Scientist: The target is N-acetylmuramoyl-L-alanine amidase from Pseudomonadota: MLGQAIKVISGAAIAVEFHCNAFGTATAGGTEALAQVKDKAVSKNLCAEVTQHLGNKVRGADGGWKGEGSGQHSRLSYVRNGGDILELFFISNPVELAAWDAKKWLIAKSVAQVLIDHVS

The starting minibinder is: RTIEERLDDPAAIEAAIAEAHRRGDPVLVLALHLYDEMRRLSDDGSEITAGVADDISVTEVRGYRVDADGTPTLERTFRFAD

This is the structural model for those sequences.
């Protein structure tokens, strides 16, 4: 399960897992990243690029970044091993899903640029 | 034709990746690999892991599909040319 994703971390200067949030109410939304402090700056940059294209908001008070102690559960082992989890949007939110479908190429370009800049 | 005009066609995406590799454009190579995986995120709950090495001439994208029992299956690995 997480073992292969954790193996990517060991071979990389930055490893990002991309995921969609979901919630029982259709209005839950926003972009967030769960990462160790070493990746706080790049996580905020990733969240900023995603929200700029989607027109939604970052979650929380820290530019979308949340540390290991934030209460994220299912993939916490990935973060503890140095991975970055970028929750792009809520698939359960039809406004965000429509924006994602319209902007996903531009988001992929912006994310790629952030990651390449980070390791350069 | 621009890459953006052909983003709905998987064969065109593959051709665009090959062209980006020939040009030595690591941002475009990574963007195309990410896009090819990201466009499926809303369909089936796939998780995508992308790793970028310190040496940007060696960049790796791994796409995983997570089965119902939570087991990840590695679907693709791409390494960028130096």

Every structure and effect discussed here is computed rather than measured.

Does the binder swap M38->I compromise predicted binding?

Colleague: No, it roughly matches the start, which we keep. In helix 2, isoleucine still meets target F18 and W100 but loses A108. Binder E4 also loses its salt bridge to target K109, at no apparent cost.

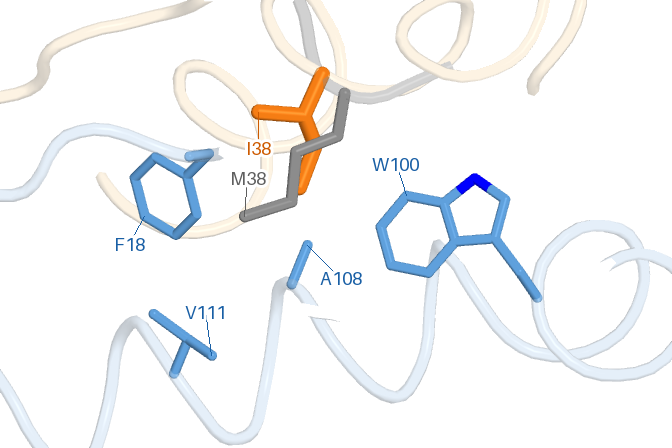
M38->I near target F18, W100 and A108, with the old side chain gray, the new one orange and target residues blue. In every panel, a dashed line is a polar contact in that particular model; some don't hold up in repeat predictions, and the text doesn't count them.

Scientist: How does predicted binding shift, if at all, with P26->V?

Colleague: It shifts sharply downward. This helix 2 proline only grazes target I116, yet the variant cannot be placed reliably. The contacts don't explain that; perhaps proline shapes the start of the helix.

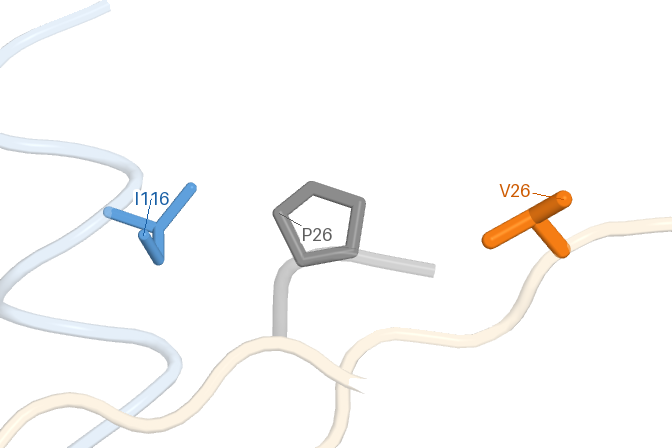
P26->V, overlaid on the earlier pose, near target I116.

Scientist: Does L41->K cost us anything?

Colleague: Yes, predicted binding drops. The loop leucine rests against target C20, whereas lysine finds no lasting partner and the binder repositions. A charged tip probably suits this spot less than a hydrophobic one.

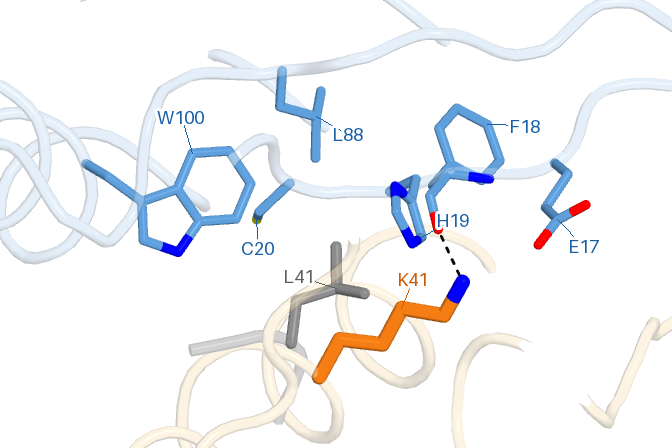
L41->K near target F18, C20 and W100.

Scientist: Does V27->Q/A31->W improve on the best design so far?

Colleague: No, predicted binding declines steeply, with no dependable pose. In the original helix 2, V27 touches target A112, Q113 and I116, while binder A31 nestles against target W105 and K109. Tryptophan may be too bulky there, though the pair doesn't isolate either swap.

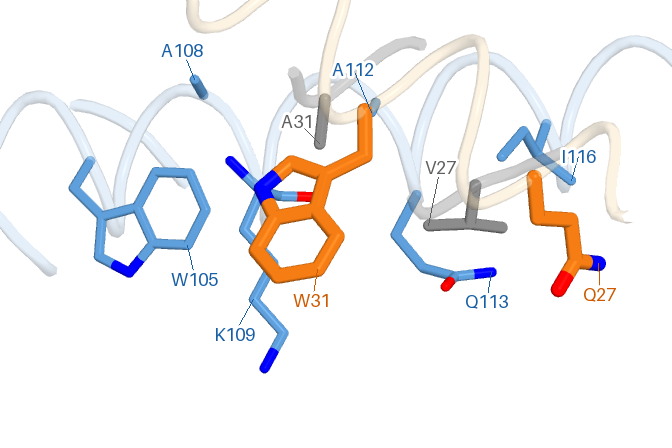
V27->Q/A31->W near target W105, K109, Q113 and I116.

Scientist: Does A31->L/P72->F compromise binding?

Colleague: Yes, severely in the prediction, and the binder's placement becomes uncertain. Leucine may crowd target W105 and K109, but replacing strand 3's P72, which touches target M1, could also contribute.

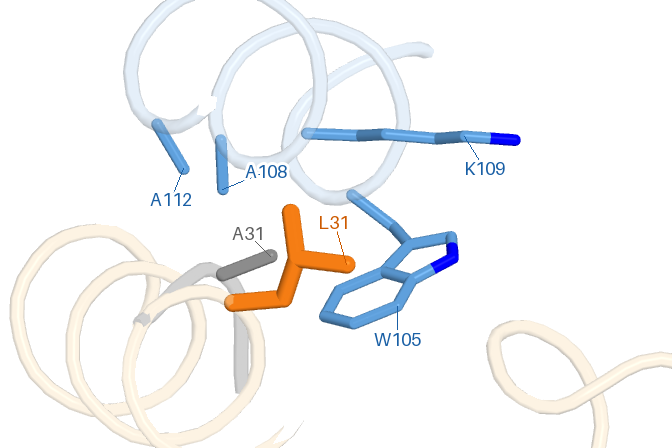
A31->L near target W105, A108 and K109.

Scientist: Which way does binding move with A31->T?

Colleague: Far downward, as modelled, again without a trustworthy pose. Even this modest, branched enlargement fails on its own, suggesting that helix 2 lies too close to target W105 and K109 for much more than alanine's methyl group.

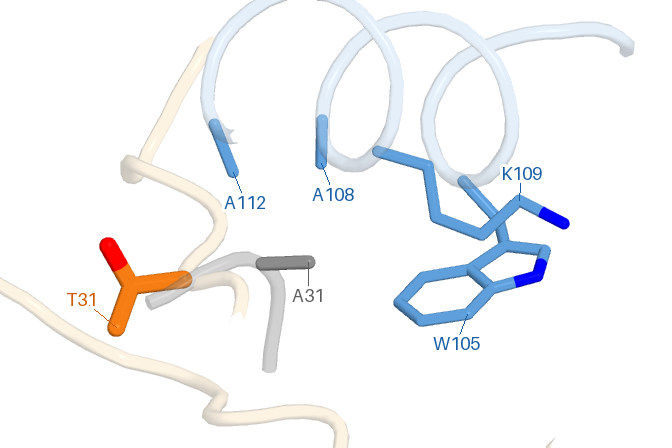
A31->T, overlaid on the earlier pose, near target W105 and K109.

Scientist: Is there a cost to E4->Y?

Colleague: Yes, computed binding weakens. The loop glutamate hydrogen-bonds to target W105 and forms a salt bridge with K109. Tyrosine still leans on W105 but makes neither bond, which may explain the loss. The binder also moves, separating its I56 from target I116.

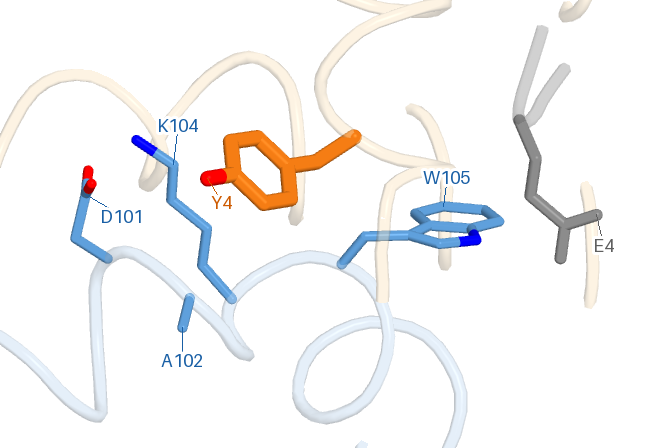
E4->Y near target K104 and W105, with the old binder overlaid on the new pose.

Scientist: Is binding improved with E47->N?

Colleague: No, it is predicted to be on a par, so the starting design stays. In strand 1, glutamate pairs with target R75 but sits near the like-charged E17. Asparagine only brushes target F18 and H19. Removing an attraction and a repulsion together may even out.

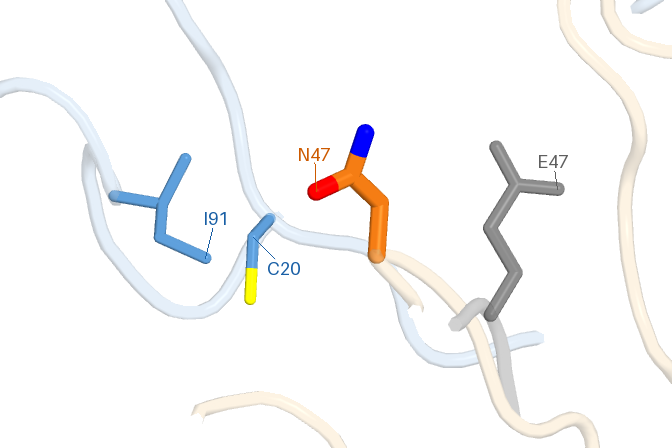
E47->N near target C20 and I91, with the old binder overlaid on the new pose.

Scientist: Does L34->I/E47->F compromise binding?

Colleague: No, it's a large predicted improvement and becomes the best design so far. In helix 2, I34 keeps target F18 and A112 and trades V111 for A108. Binder F47 gives up the charge interactions, lies against target F18 and takes over the backbone hydrogen bond to it from binder I48.

Strand 1 thus appears to slide by one residue. Binder S46 now hydrogen-bonds to target E17, and binder I48 meets target V8 and E17, while binder L28 and I56 leave target W105 and I116, respectively. Neither swap alone can be credited.

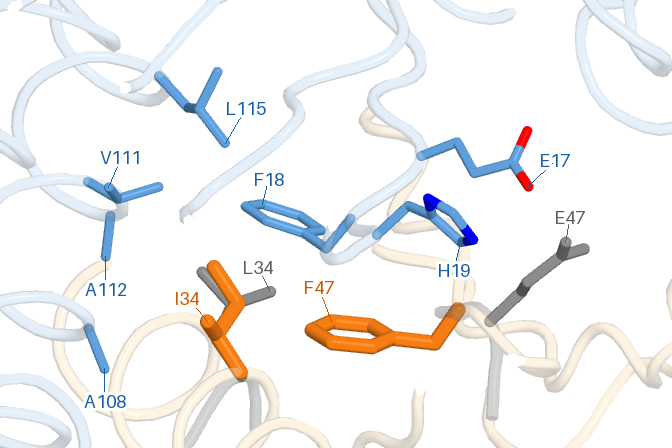
L34->I/E47->F near target E17, F18, A108 and A112.

Scientist: How does binding shift, if at all, with Y64->I?

Colleague: It is predicted to fall. The strand 2 tyrosine covers target V8. Isoleucine instead contacts target F18 and bonds to the backbone of V16 in a rearranged complex, where binder P72 also loses target V8. The new contacts seemingly come at the expense of a better arrangement.

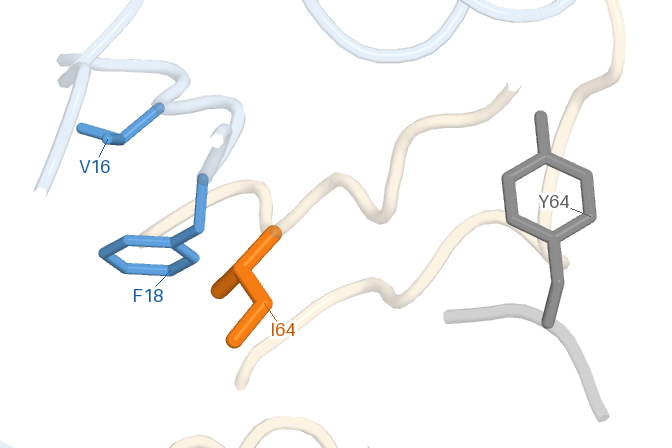
Y64->I near target V16 and F18, with the old binder overlaid on the new pose.

Scientist: Does M38->L/L41->A cost us any binding?

Colleague: Yes, a loss is predicted. Binder L38 keeps target F18 and W100 but misses A108, and the short A41 gives up target C20 and W100. As the binder resettles, its S46 and F47 lose their hydrogen bonds to the target. Reduced hydrophobic reach at either position could be responsible.

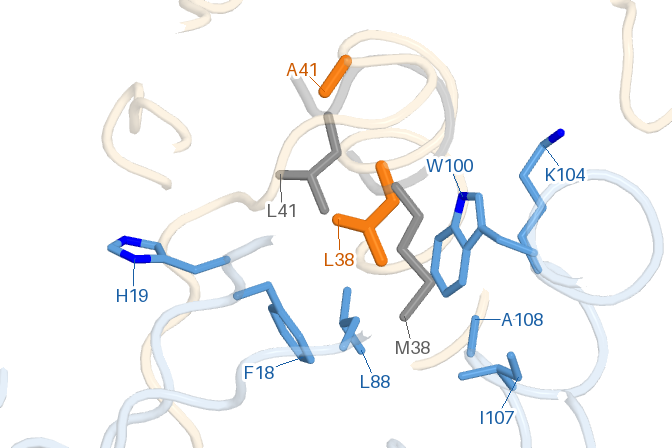
M38->L/L41->A near target F18, W100 and A108.

Scientist: Does T49->I improve on the best design so far?

Colleague: Yes, predicted binding improves, and we carry it forward. This strand 1 position keeps its backbone bond to target V16 and now also presses against F18. Replacing a hydroxyl with hydrocarbon plausibly suits that aromatic ring. Nearby, binder I34 trades target F18 for V111.

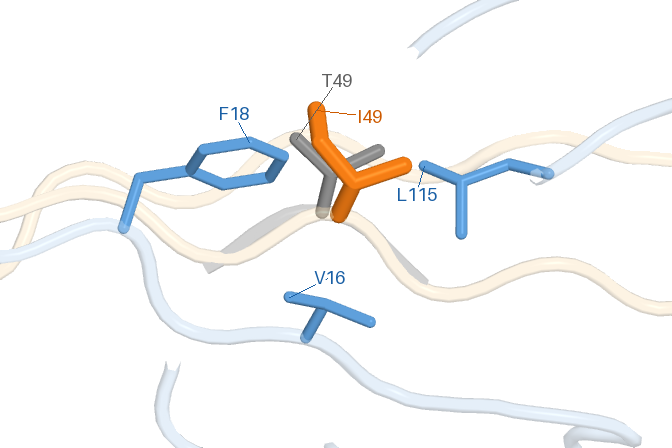
T49->I near target V16, F18 and L115.

Scientist: Does I48->Q compromise binding?

Colleague: Yes, the predicted loss is large. In strand 1, isoleucine touches target V8 and E17. Glutamine hydrogen-bonds to that glutamate and meets target Y78, but abandons V8. The new bond probably cannot repay the lost hydrophobic contact and the cost of taking an amide out of water.

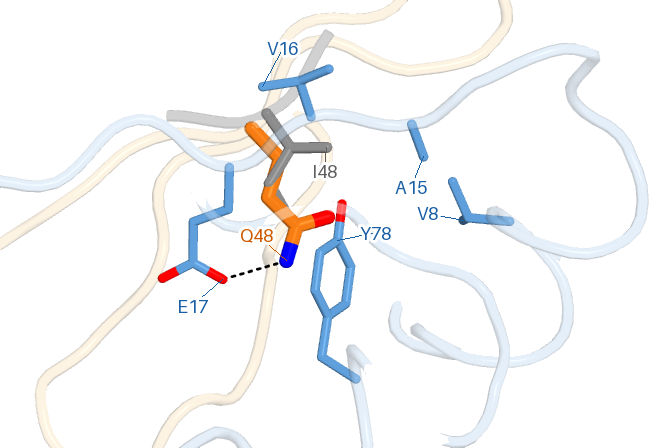
I48->Q near target V8, E17 and Y78.

Scientist: What happens to binding with G51->I?

Colleague: It shifts upward in the prediction, making this the best design so far. Glycine in strand 1 offers only backbone bonds to target A13 and I14. Isoleucine keeps them and adds side-chain contact with target I14, L115 and V119, apparently filling a vacant hydrophobic patch. Its branched shape also generally suits strands.

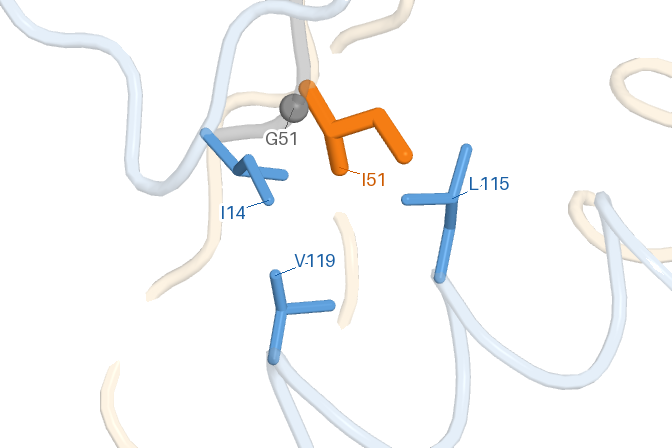
G51->I near target I14, L115 and V119.

Scientist: Do we lose anything with V27->F?

Colleague: No, predicted binding holds, though valine stays. Valine now touches just target I116, while phenylalanine also spans K109, A112 and Q113. The wider contact brings no evident benefit.

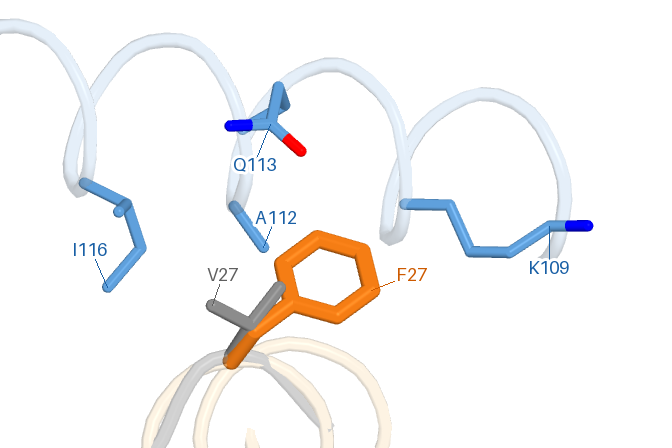
V27->F near target K109, A112, Q113 and I116.

Scientist: Is binding better with L7->I/I51->F?

Colleague: No, modelled binding declines. The binder's loop residue 7 loses its hold on target W105. Binder F51 keeps isoleucine's partners, but binder L30, I34 and I48 lose target L115, F18 and Y78, respectively, despite gains elsewhere. The loop change, the larger ring or both may be at fault.

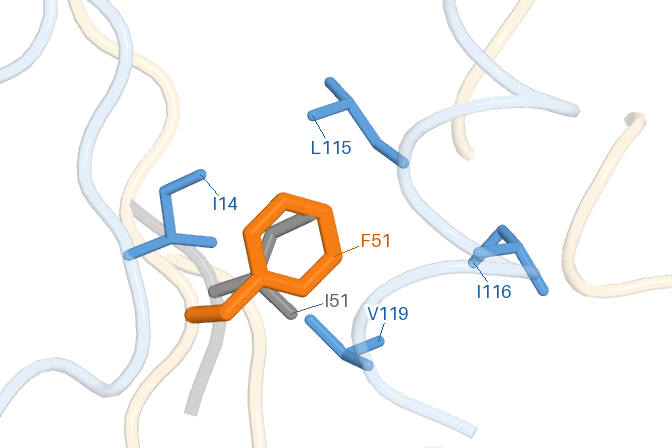
I51->F near target I14, L115 and V119.

Scientist: Does V52->I compromise binding?

Colleague: No, it's a predicted match and isn't adopted. Either side chain in strand 1 merely skims target G11, A12 and A13, so the extra carbon probably has little to hold. Binder R62 loses its bond to the backbone of target S10 without clear effect.

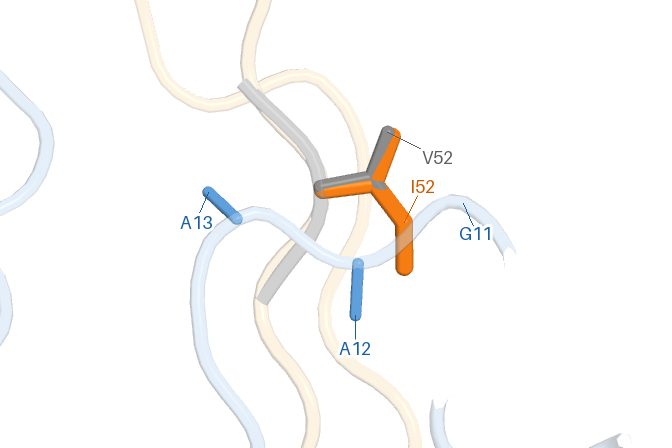
V52->I near target G11, A12 and A13.

Scientist: How does binding shift, if at all, with Y64->H?

Colleague: Predicted binding hardly moves, so tyrosine stays. Histidine preserves the contact with target V8. Given the earlier isoleucine result, a flat ring may be what matters here.

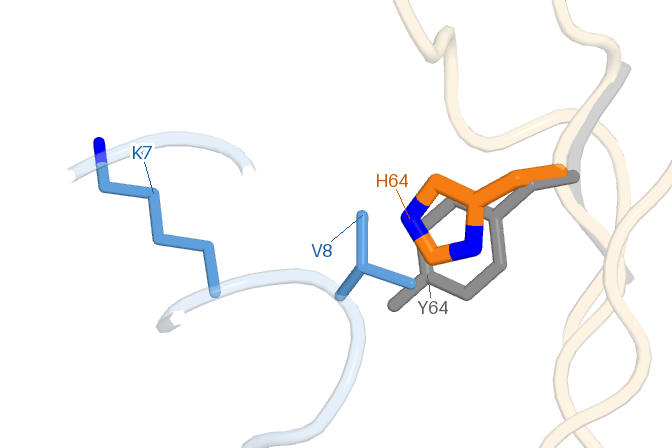
Y64->H near target K7 and V8.

Scientist: Does V27->N cost us anything?

Colleague: No, binding is expected to hold, and again we keep valine. Asparagine still touches target I116 and adds a hydrogen bond to Q113. This tolerance suggests that tryptophan was the main trouble in V27->Q/A31->W.

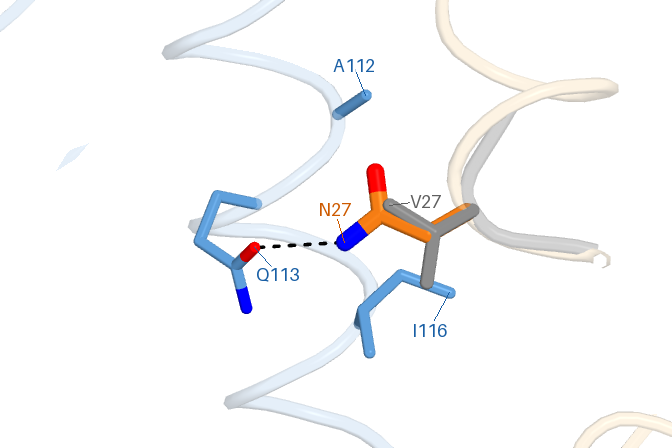
V27->N near target A112, Q113 and I116.

Scientist: Which design is best overall?

Colleague: The one carrying L34->I/E47->F/T49->I/G51->I, with a confidently modelled interface and far better predicted binding than the start: RTIEERLDDPAAIEAAIAEAHRRGDPVLVLALHIYDEMRRLSDDGSFIIAIVADDISVTEVRGYRVDADGTPTLERTFRFAD

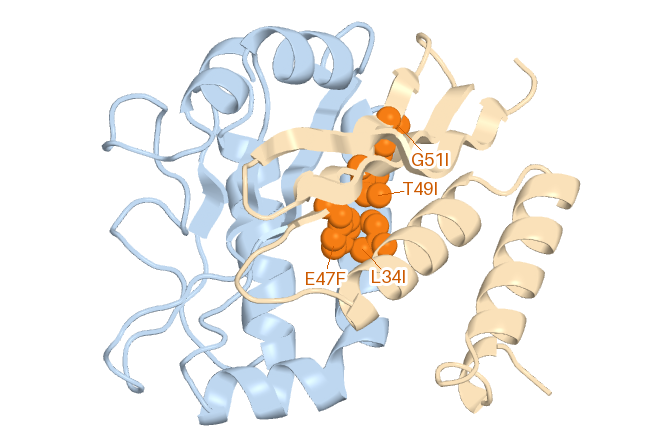
The final complex, with the target pale blue, the binder pale orange and the changed side chains as orange spheres.

Scientist: What does this target want from a binder?

Colleague: The predictions favor a strand that pairs with the backbone of target A13, I14, V16 and F18 and adds hydrophobic side chains. Binder F47 and I49 meet target F18, binder I48 covers target V8, and binder I51 reaches target I14, L115 and V119.

They also favor a closely fitting helix, with a small A31 against target W105 and K109, and the binder's hydrophobic I34 and M38 around target F18. At the binder's edges, they support keeping E4 and L7 by target W105, leucine at 41 by target C20, and a ring at 64 by target V8.

They disfavor enlarging binder A31, replacing P26 with valine, or putting lysine at 41 or glutamine at 48. Binder positions 27 and 52 appear tolerant, and an extra contact or hydrogen bond does not by itself mean better predicted binding.